Designing a minibinder for an Arabidopsis G domain

The target is the EngB-type G domain of At2g22870, a GTP-binding protein from Arabidopsis thaliana. The site combines a strand at the domain's C-terminal end, a neighboring nonpolar patch and several polar loops.

Target sequence: DRPEIAILGRSNVGKSSLINCLVRKKEVALTSKKPGKTQLINHFLVNKSWYIVDLPGYGFAKVSDAAKTDWSAFTKGYFLNRDSLVCVLLLIDASVPPQKIDLDCANWLGRNNVPMTFVFTKCDKMKATKGKRPDENIKAFQQIIRENFKVHPPWILTSSVSGLGRDELLLHMSQLRNY

Starting binder, 66 residues: MKVLIVQLFDRPKNYILAIRIRNKKEPPSTLYIRFKKSERDKVDELVEELKELAKAAGLKFEYYKN

Folding the sequences together gives this model.
């Protein structure tokens, strides 16, 4: 089966904007595929060769901690059982300090041997400002990850506003191999 | 200072080998290779070949199994 790269992140992290930016290229088709026995995820077939898998976001505002249970059960099943899954792109909003739900997600993926890459979004606010800049938030996040992981996951800085990191992300995703 | 990092992910139904060179100046370029569970010998063989390549190229070699 074709390799899959899943995209996951907290609500309002900019996932839809990133996906729209990625799929502007020709040779991308939206398909609905069921991981396991349900059609709960959108698949974007890229170059007839591999899929971007758009997973439901976590941390919905209408329901606090209870909402995690619904997406968690389905999404956890996908991560634990999907043979085609190669890597998760975990989107992290760089415009805010490290969020516990994101760190919990990263830790869960790591404990379950799911390859992941951090994709920091909204990095266009890298200009010097008072308070917390995206680079400061990224450094704080990365320090916490460094303390919890033997091998630091790879990471890419992006901005859908400026286009920062788009080509690097596409290159990263295009390096999938099926042995 | 460049390091060849090889990481083996032991998944329920397959292996994934992630291969990258870590340096500070560029975004990571990571190659992912899937292997069937029956192909553990091929994983070990490739890892040994990568170790020898790193040695020949003057790269530090780090291998991590989960």
């Amino acid at each position: 089966d074709r390799p899959e790269i899943a995209i996951l992140g907290r609500s309002n992290v900019g996932k839809s904007s990133l996906i729209n930016c990625l799929v502007r290229k020709k040779e991308v088709a939206l398909t609905s595929k069921k991981p396991g026995k349900t059609q709960l995820i959108n698949h974007f077939l890229v170059n007839k060769s591999w899929y971007i898998v758009d997973l439901p976001g976590y941390g919905f505002a209408k329901v606090s901690d209870a909402a995690k249970t619904d997406w968690s059960a389905f999404t956890k099943g996908y991560f634990l059982n999907r043979d085609s899954l190669v890597c998760v792109l975990l989107l992290i909003d760089a415009s805010v300090p490290p969020q516990k739900i994101d760190l919990d997600c990263a830790n869960w993926l790591g404990r379950n041997n799911v390859p992941m890459t951090f994709v920091f979004t909204k990095c266009d606010k890298m200009k010097a400002t008072k308070g917390k800049r995206p680079d400061e938030n990224i450094k704080a996040f990365q320090q916490i990850i460094r303390e919890n992981f033997k091998v630091h996951p790879p990471w890419i800085l992006t901005s859908s506003v400026s286009g920062l990191g788009r080509d690097e992300l596409l290159l990263h995703m295009s390096q999938l191999r099926n042995y | 200072m460049k390091v060849l990092i090889v990481q083996l992910f032991d998944r329920p139904k397959n292996y994934i080998l992630a291969i990258r060179i870590r340096n500070k100046k560029e975004p990571p370029s990571t190659l992912y290779i899937r292997f069937k569970k029956s192909e553990r010998d091929k994983v070990d063989e490739l890892v040994e070949e990568l170790k020898e390549l790193a040695k020949a190229a003057g790269l530090k070699f780090e291998y991590y199994k989960n």

All structures and binding effects here come from computer modelling, not measurement. Each candidate makes a few swaps in the template, the best binder so far. Swaps always refer to the binder.

1. R20Y replaces a second-strand arginine that hydrogen-bonds to the backbone of target His152 and rests on Pro154, while P27T changes a loop proline with no steady contact. Predicted affinity is essentially unchanged, so the template stays. The tyrosine keeps Pro154 but loses the hydrogen bond, and the threonine bonds to the backbone of target Trp155, perhaps an even trade.

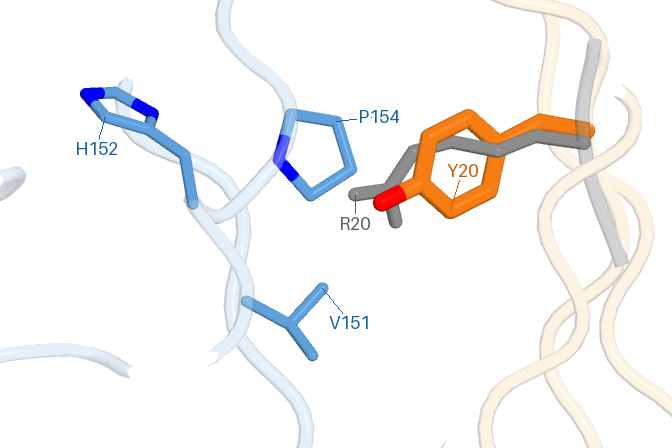
R20Y beside target Val151, His152 and Pro154, with the old side chain gray, the new one orange and target residues blue. Only one of the repeated predictions is pictured each time, with dashes for its possible hydrogen bonds; the text follows the consensus of the predictions, so the two can differ.

2. F9Y adds a hydroxyl to the ring lying on target Asn113, Val114 and Pro115. R34K replaces a third-strand arginine whose partners include target Asp1, Asp83, Val86 and Asn178. The pair is predicted to destabilize the complex and is dropped. Tyrosine keeps the ring's contacts, but lysine loses Asp1, Val86 and Asn178, possibly because an amine cannot bridge partners as arginine's guanidinium does.

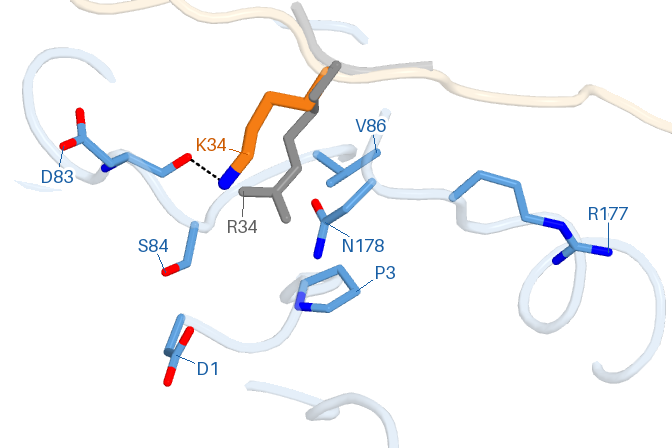
R34K among target Asp1, Asp83, Val86 and Asn178.

3. Q7I changes a first-strand glutamine touching target Val151, and I33L a third-strand isoleucine against target Tyr179. The computed effect is neutral, and neither is kept. Both contacts survive and the leucine also reaches target Arg177, although binder Arg34 loses its backbone bond to Tyr179.

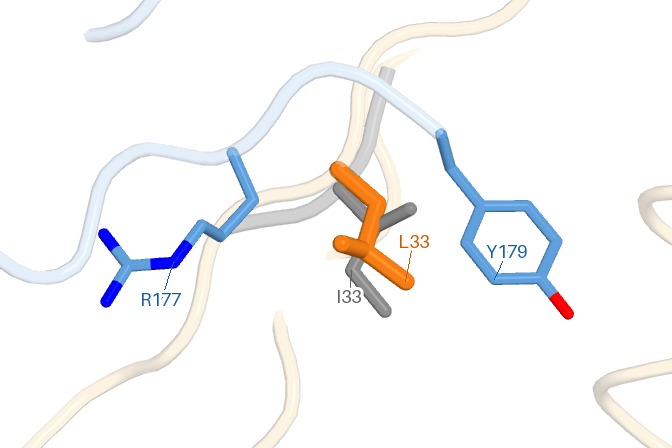
I33L beside target Arg177 and Tyr179.

4. D10E and T30A alter strand residues that make backbone hydrogen bonds to target Asn113 and Gln175, respectively. P12K and P27T replace loop prolines, the first grazing target Leu80. Predicted affinity holds level, and the template stands. Both bonds persist, as main-chain bonds can when side chains change. The lysine bonds to target Asn81, perhaps offset by binder Ser29 losing Gln175.

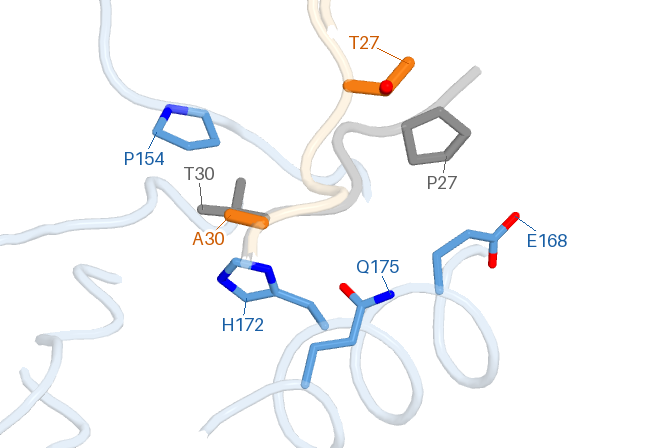
T30A and P27T near target Pro154, His172 and Gln175.

5. T30A, at the threonine bonded to target Gln175, now comes with L53I, in the helix and without steady target contact. The candidate is expected to bind about as well as the template and is set aside. This time the alanine only brushes target His172, Gln175 and Leu176, suggesting that the bond is dispensable.

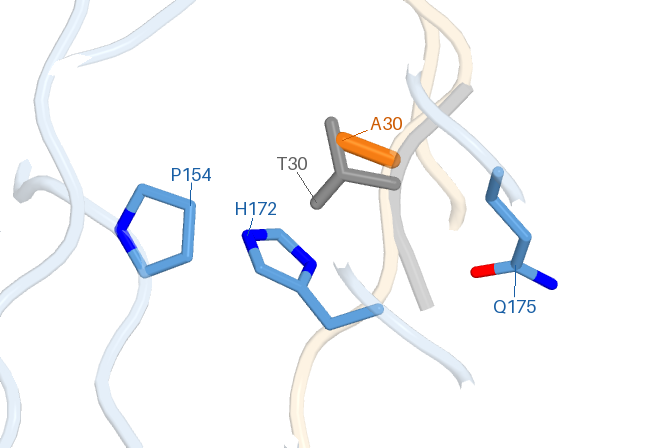
T30A with target Pro154, His172 and Gln175.

6. Y32F removes the hydroxyl from a third-strand ring seated on target Val86, Cys87, His172 and Leu176. With it come D10E and T30A, at the contacts with target Asn113 and Gln175, and E26K at a noncontacting loop position. Predicted affinity rises, making this the template. The phenylalanine adds target Pro115 and a backbone bond with Gln175. A plain ring may suit this largely nonpolar patch better, though no candidate isolates that swap.

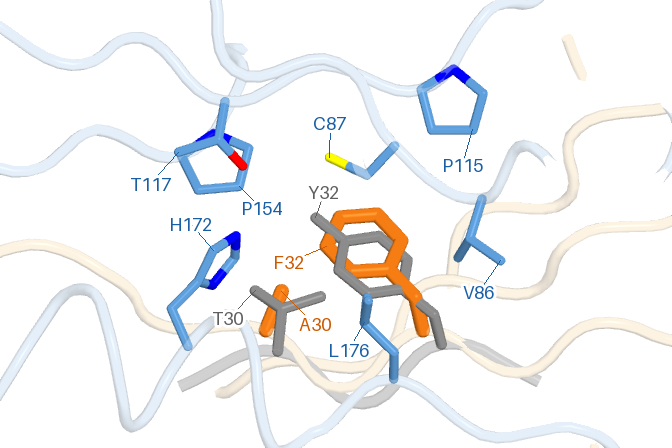
Y32F and T30A amid target Val86, Cys87, Pro115, His172 and Leu176.

7. F9M replaces the first-strand ring spanning target Asn113 to Pro115, and L31E a third-strand leucine against target Gln175 and Arg177. The combination is computed to be unfavorable and is discarded. Methionine retains only Pro115, and glutamate merely grazes Gln175. Binder Ile16 and Phe32 also lose target Val86, so thinner packing overall may be responsible.

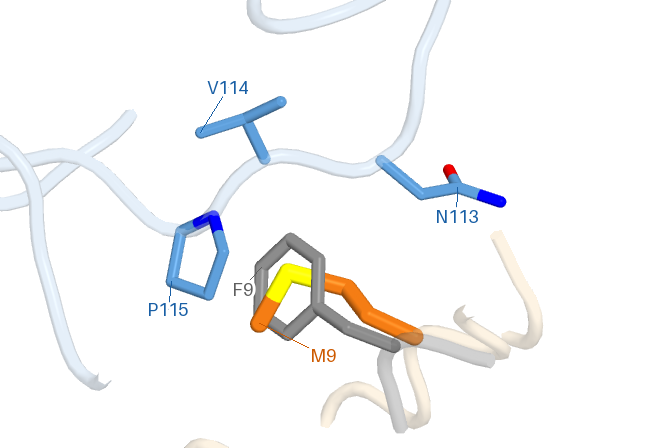
F9M beside target Asn113, Val114 and Pro115.

8. I16V shortens a second-strand isoleucine resting on target Val86 and Pro115, while F35Y modifies a ring touching target Tyr179. Predicted affinity falls, and the template stays. Tyrosine keeps its partner, but valine no longer reaches Val86, which may leave the nonpolar patch less well covered.

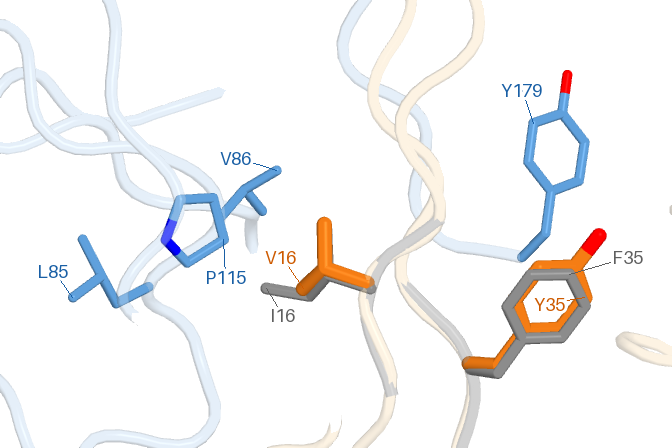
I16V and F35Y with target Val86, Pro115 and Tyr179.

9. R11T replaces a loop arginine bonded to the backbones of target Phe79 and Asn112, and F32V replaces the ring on the nonpolar patch. This is expected to be a far weaker binder and is rejected. It cannot be placed reliably on the target, so its contacts are unknown. Both short, branched side chains plausibly fall short of the old partners.

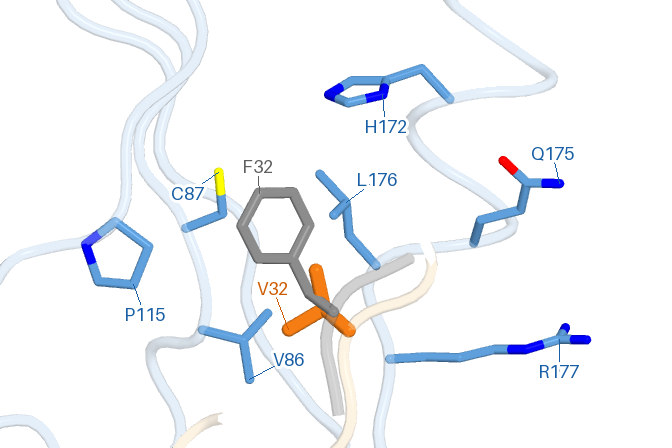
F32V with target Val86, Cys87, Pro115 and Leu176.

10. I33Y enlarges the residue lying on target Arg177 and Tyr179, and N66H changes the binder's last residue, which skims target Asn113. The swaps are predicted to destabilize the complex and are not kept. Tyrosine holds both partners and histidine gains a backbone hydrogen bond to Asn113, so their own contacts do not explain the result. Elsewhere, binder Phe9 and Phe32 each lose some packing.

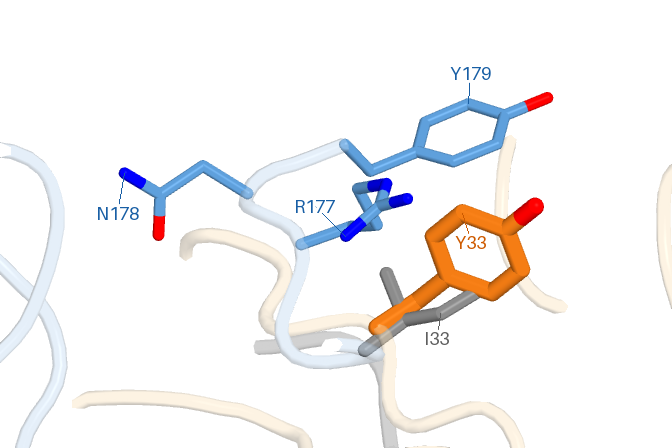
I33Y beside target Arg177, Asn178 and Tyr179.

11. R11G and P12D rewrite the loop that bonds to target Phe79 and Asn112 and grazes Leu80. L31T and F32Q change the strand residues covering target Gln175, Arg177 and the nonpolar patch. Predicted affinity falls sharply, and all four are dropped. No trustworthy binding arrangement emerges. Glycine has no side chain to donate hydrogen bonds, and polar glutamine probably substitutes poorly for a ring.

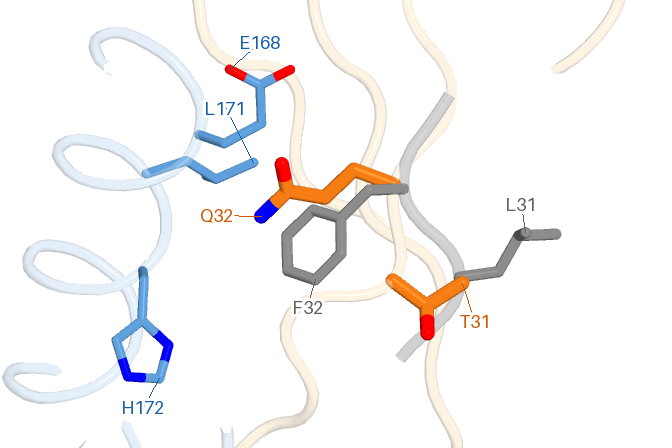
F32Q and L31T near target Glu168, Leu171 and His172, with the old binder superimposed on the new pose.

12. F9M again replaces the ring on target Asn113 to Pro115, now with R20F at the arginine contacting target His152 and Pro154. The computed effect is negligible, leaving the template in place. Methionine again keeps only Pro115, while the new phenylalanine meets target Val151. That packing may compensate, or the methionine may simply cost little.

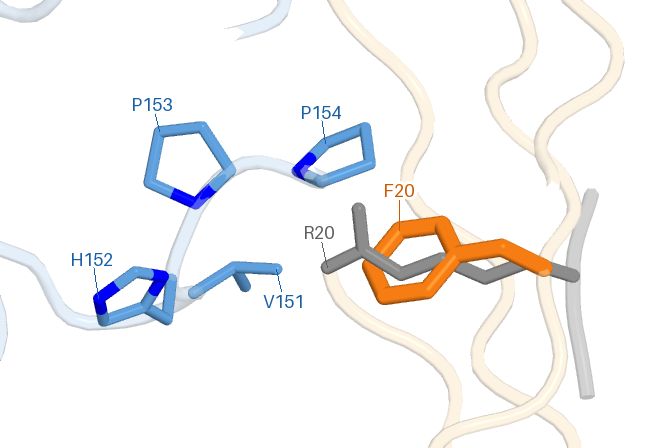
R20F beside target Val151, His152, Pro153 and Pro154.

13. N14T changes an asparagine bonded to target Asp83, I16W and F32T change residues sharing target Val86 and Pro115, and Y64W enlarges a fourth-strand ring on target Lys150 and Val151. The set is computed to be highly unfavorable and is discarded. Its position on the target is uncertain. Tryptophan might crowd the patch while threonine underfills it, but the effects cannot be separated.

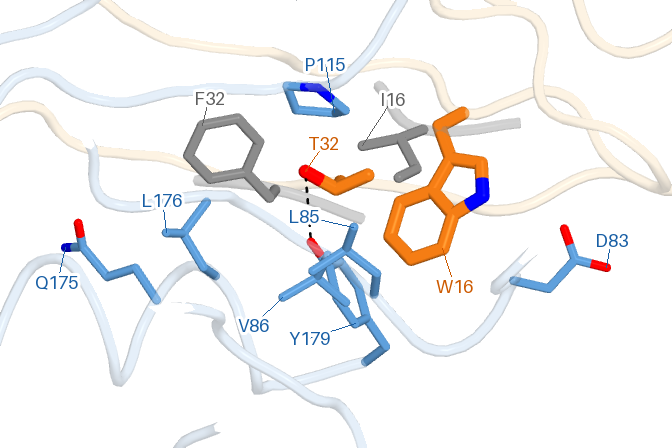
F32T and I16W with target Asp83, Val86, Pro115 and Leu176.

14. R20Y and P27T return on the current template, where the arginine contacts target His152 and Pro154 and the proline leans on target Trp155. They are predicted to stabilize the complex and are carried forward. Tyrosine and threonine both pack against Pro154 and bond to the backbones of His152 and Trp155, respectively. The tyrosine lacked that bond in candidate 1, suggesting that the pair's value depends on the surrounding sequence.

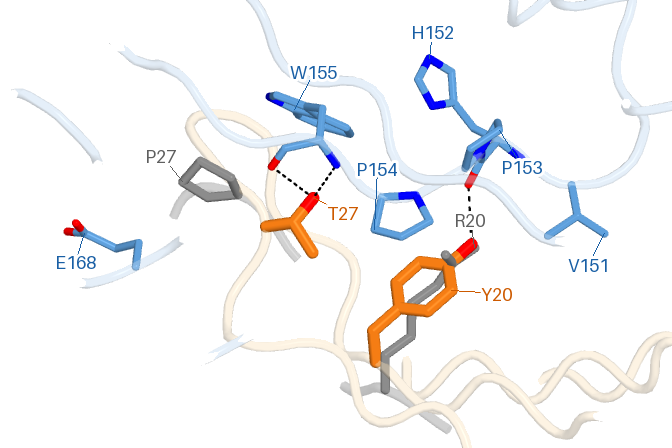
R20Y and P27T along target His152, Pro154 and Trp155.

15. K13N changes a loop lysine against target Asp83, R22Y a second-strand arginine with no steady contact, and K25N a loop lysine skimming target Trp155 and Leu157. L31E replaces the leucine on target Gln175 and Arg177. The result is expected to be a stronger binder and becomes the template. Binder Asn13 bonds to Asp83, binder Tyr22 bonds to the backbone of target His152, and the glutamate forms a salt bridge with Arg177 that was absent in candidate 7. Any of these polar pairings could contribute.

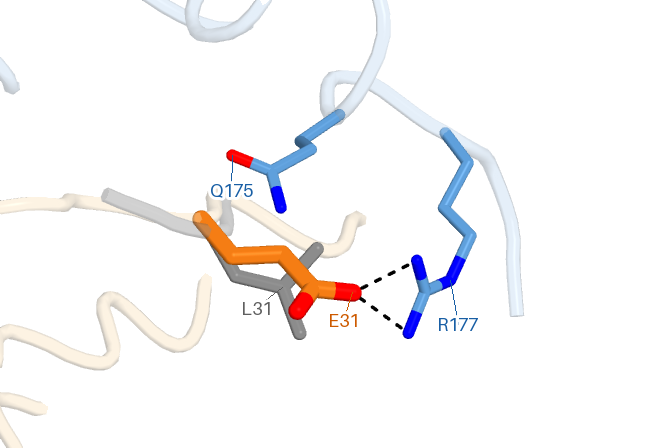
L31E beside target Gln175 and Arg177.

16. I33E replaces the isoleucine on target Arg177 and Tyr179. R34T replaces the arginine that links target Asp1, Asp83 and Asn178 while pairing its backbone with the target's terminal segment. Predicted affinity falls, so neither is kept. Glutamate forms a salt bridge with Arg177 but leaves Tyr179, and threonine only brushes target Val86. The new charge pair probably cannot repay the lost network.

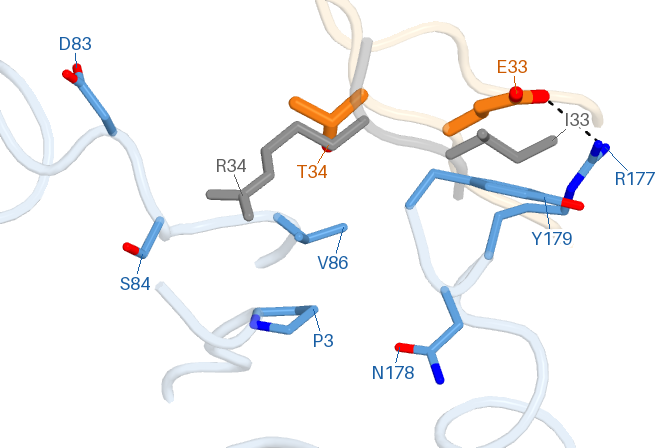
R34T and I33E among target Asp83, Val86, Arg177 and Tyr179.

17. P12K replaces the loop proline grazing target Leu80, and A18G a second-strand alanine with no steady contact. The pair is computed to be slightly favorable and is adopted. Lysine bonds to target Asn81, while binder Phe32 trades target Val86 for Pro154. The new bond may help, though it also formed in candidate 4 without a net gain.

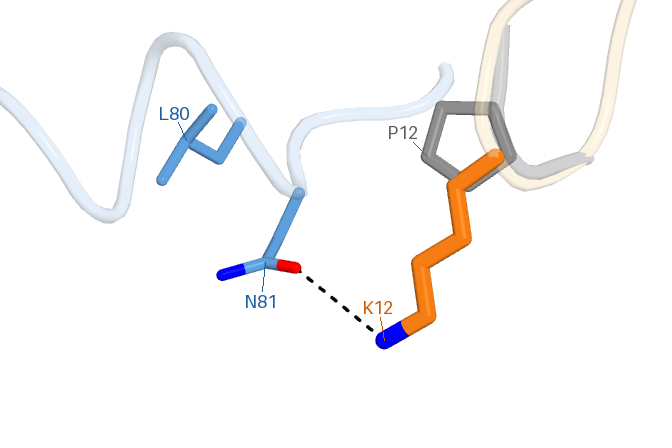
P12K beside target Leu80 and Asn81.

Candidate 17 is the best design overall, with a confidently modelled interface and a predicted affinity far above that of the start. It carries D10E, P12K, K13N, A18G, R20Y, R22Y, K25N, E26K, P27T, T30A, L31E and Y32F.

Final sequence: MKVLIVQLFERKNNYILGIYIYNKNKTPSAEFIRFKKSERDKVDELVEELKELAKAAGLKFEYYKN

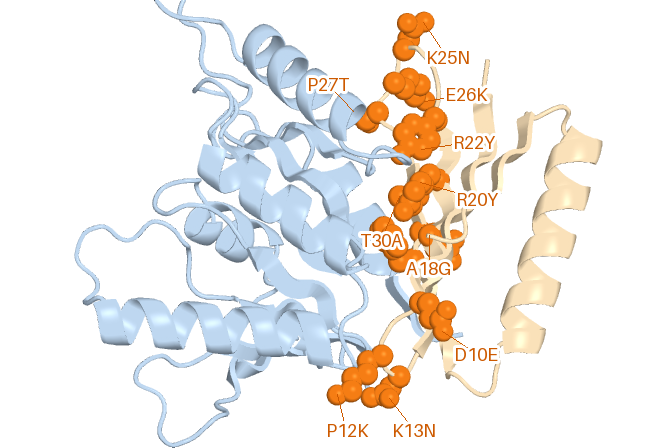
The final complex, with the target pale blue, the binder pale orange and side chains that differ from the start as orange spheres.

The predictions favor a binder that pairs a strand with the target's backbone at Arg177 and Tyr179 and covers the nonpolar patch around target Val86, Cys87 and Pro115. On the binder, that means a phenyl ring at position 32 and isoleucines at 16 and 33, supported by Phe9, whose replacement is tolerated in one combination.

Around this core, they favor long arginines at binder positions 11 and 34 to reach the target's backbone, and tyrosines at 20 and 22 with threonine at 27 to line target Val151 to Trp155. Binder Lys12, Asn13 and Glu31 supply polar partners for target Asn81, Asp83 and Arg177, although several of these peripheral swaps accompany gains only in some backgrounds.

The main thing to avoid is a small or polar residue at binder position 32, a feature of every steep predicted loss. Shortening binder Arg34 or Ile16 also accompanies lower predicted affinity. Because the swaps always come in groups, these preferences remain inferences about combinations.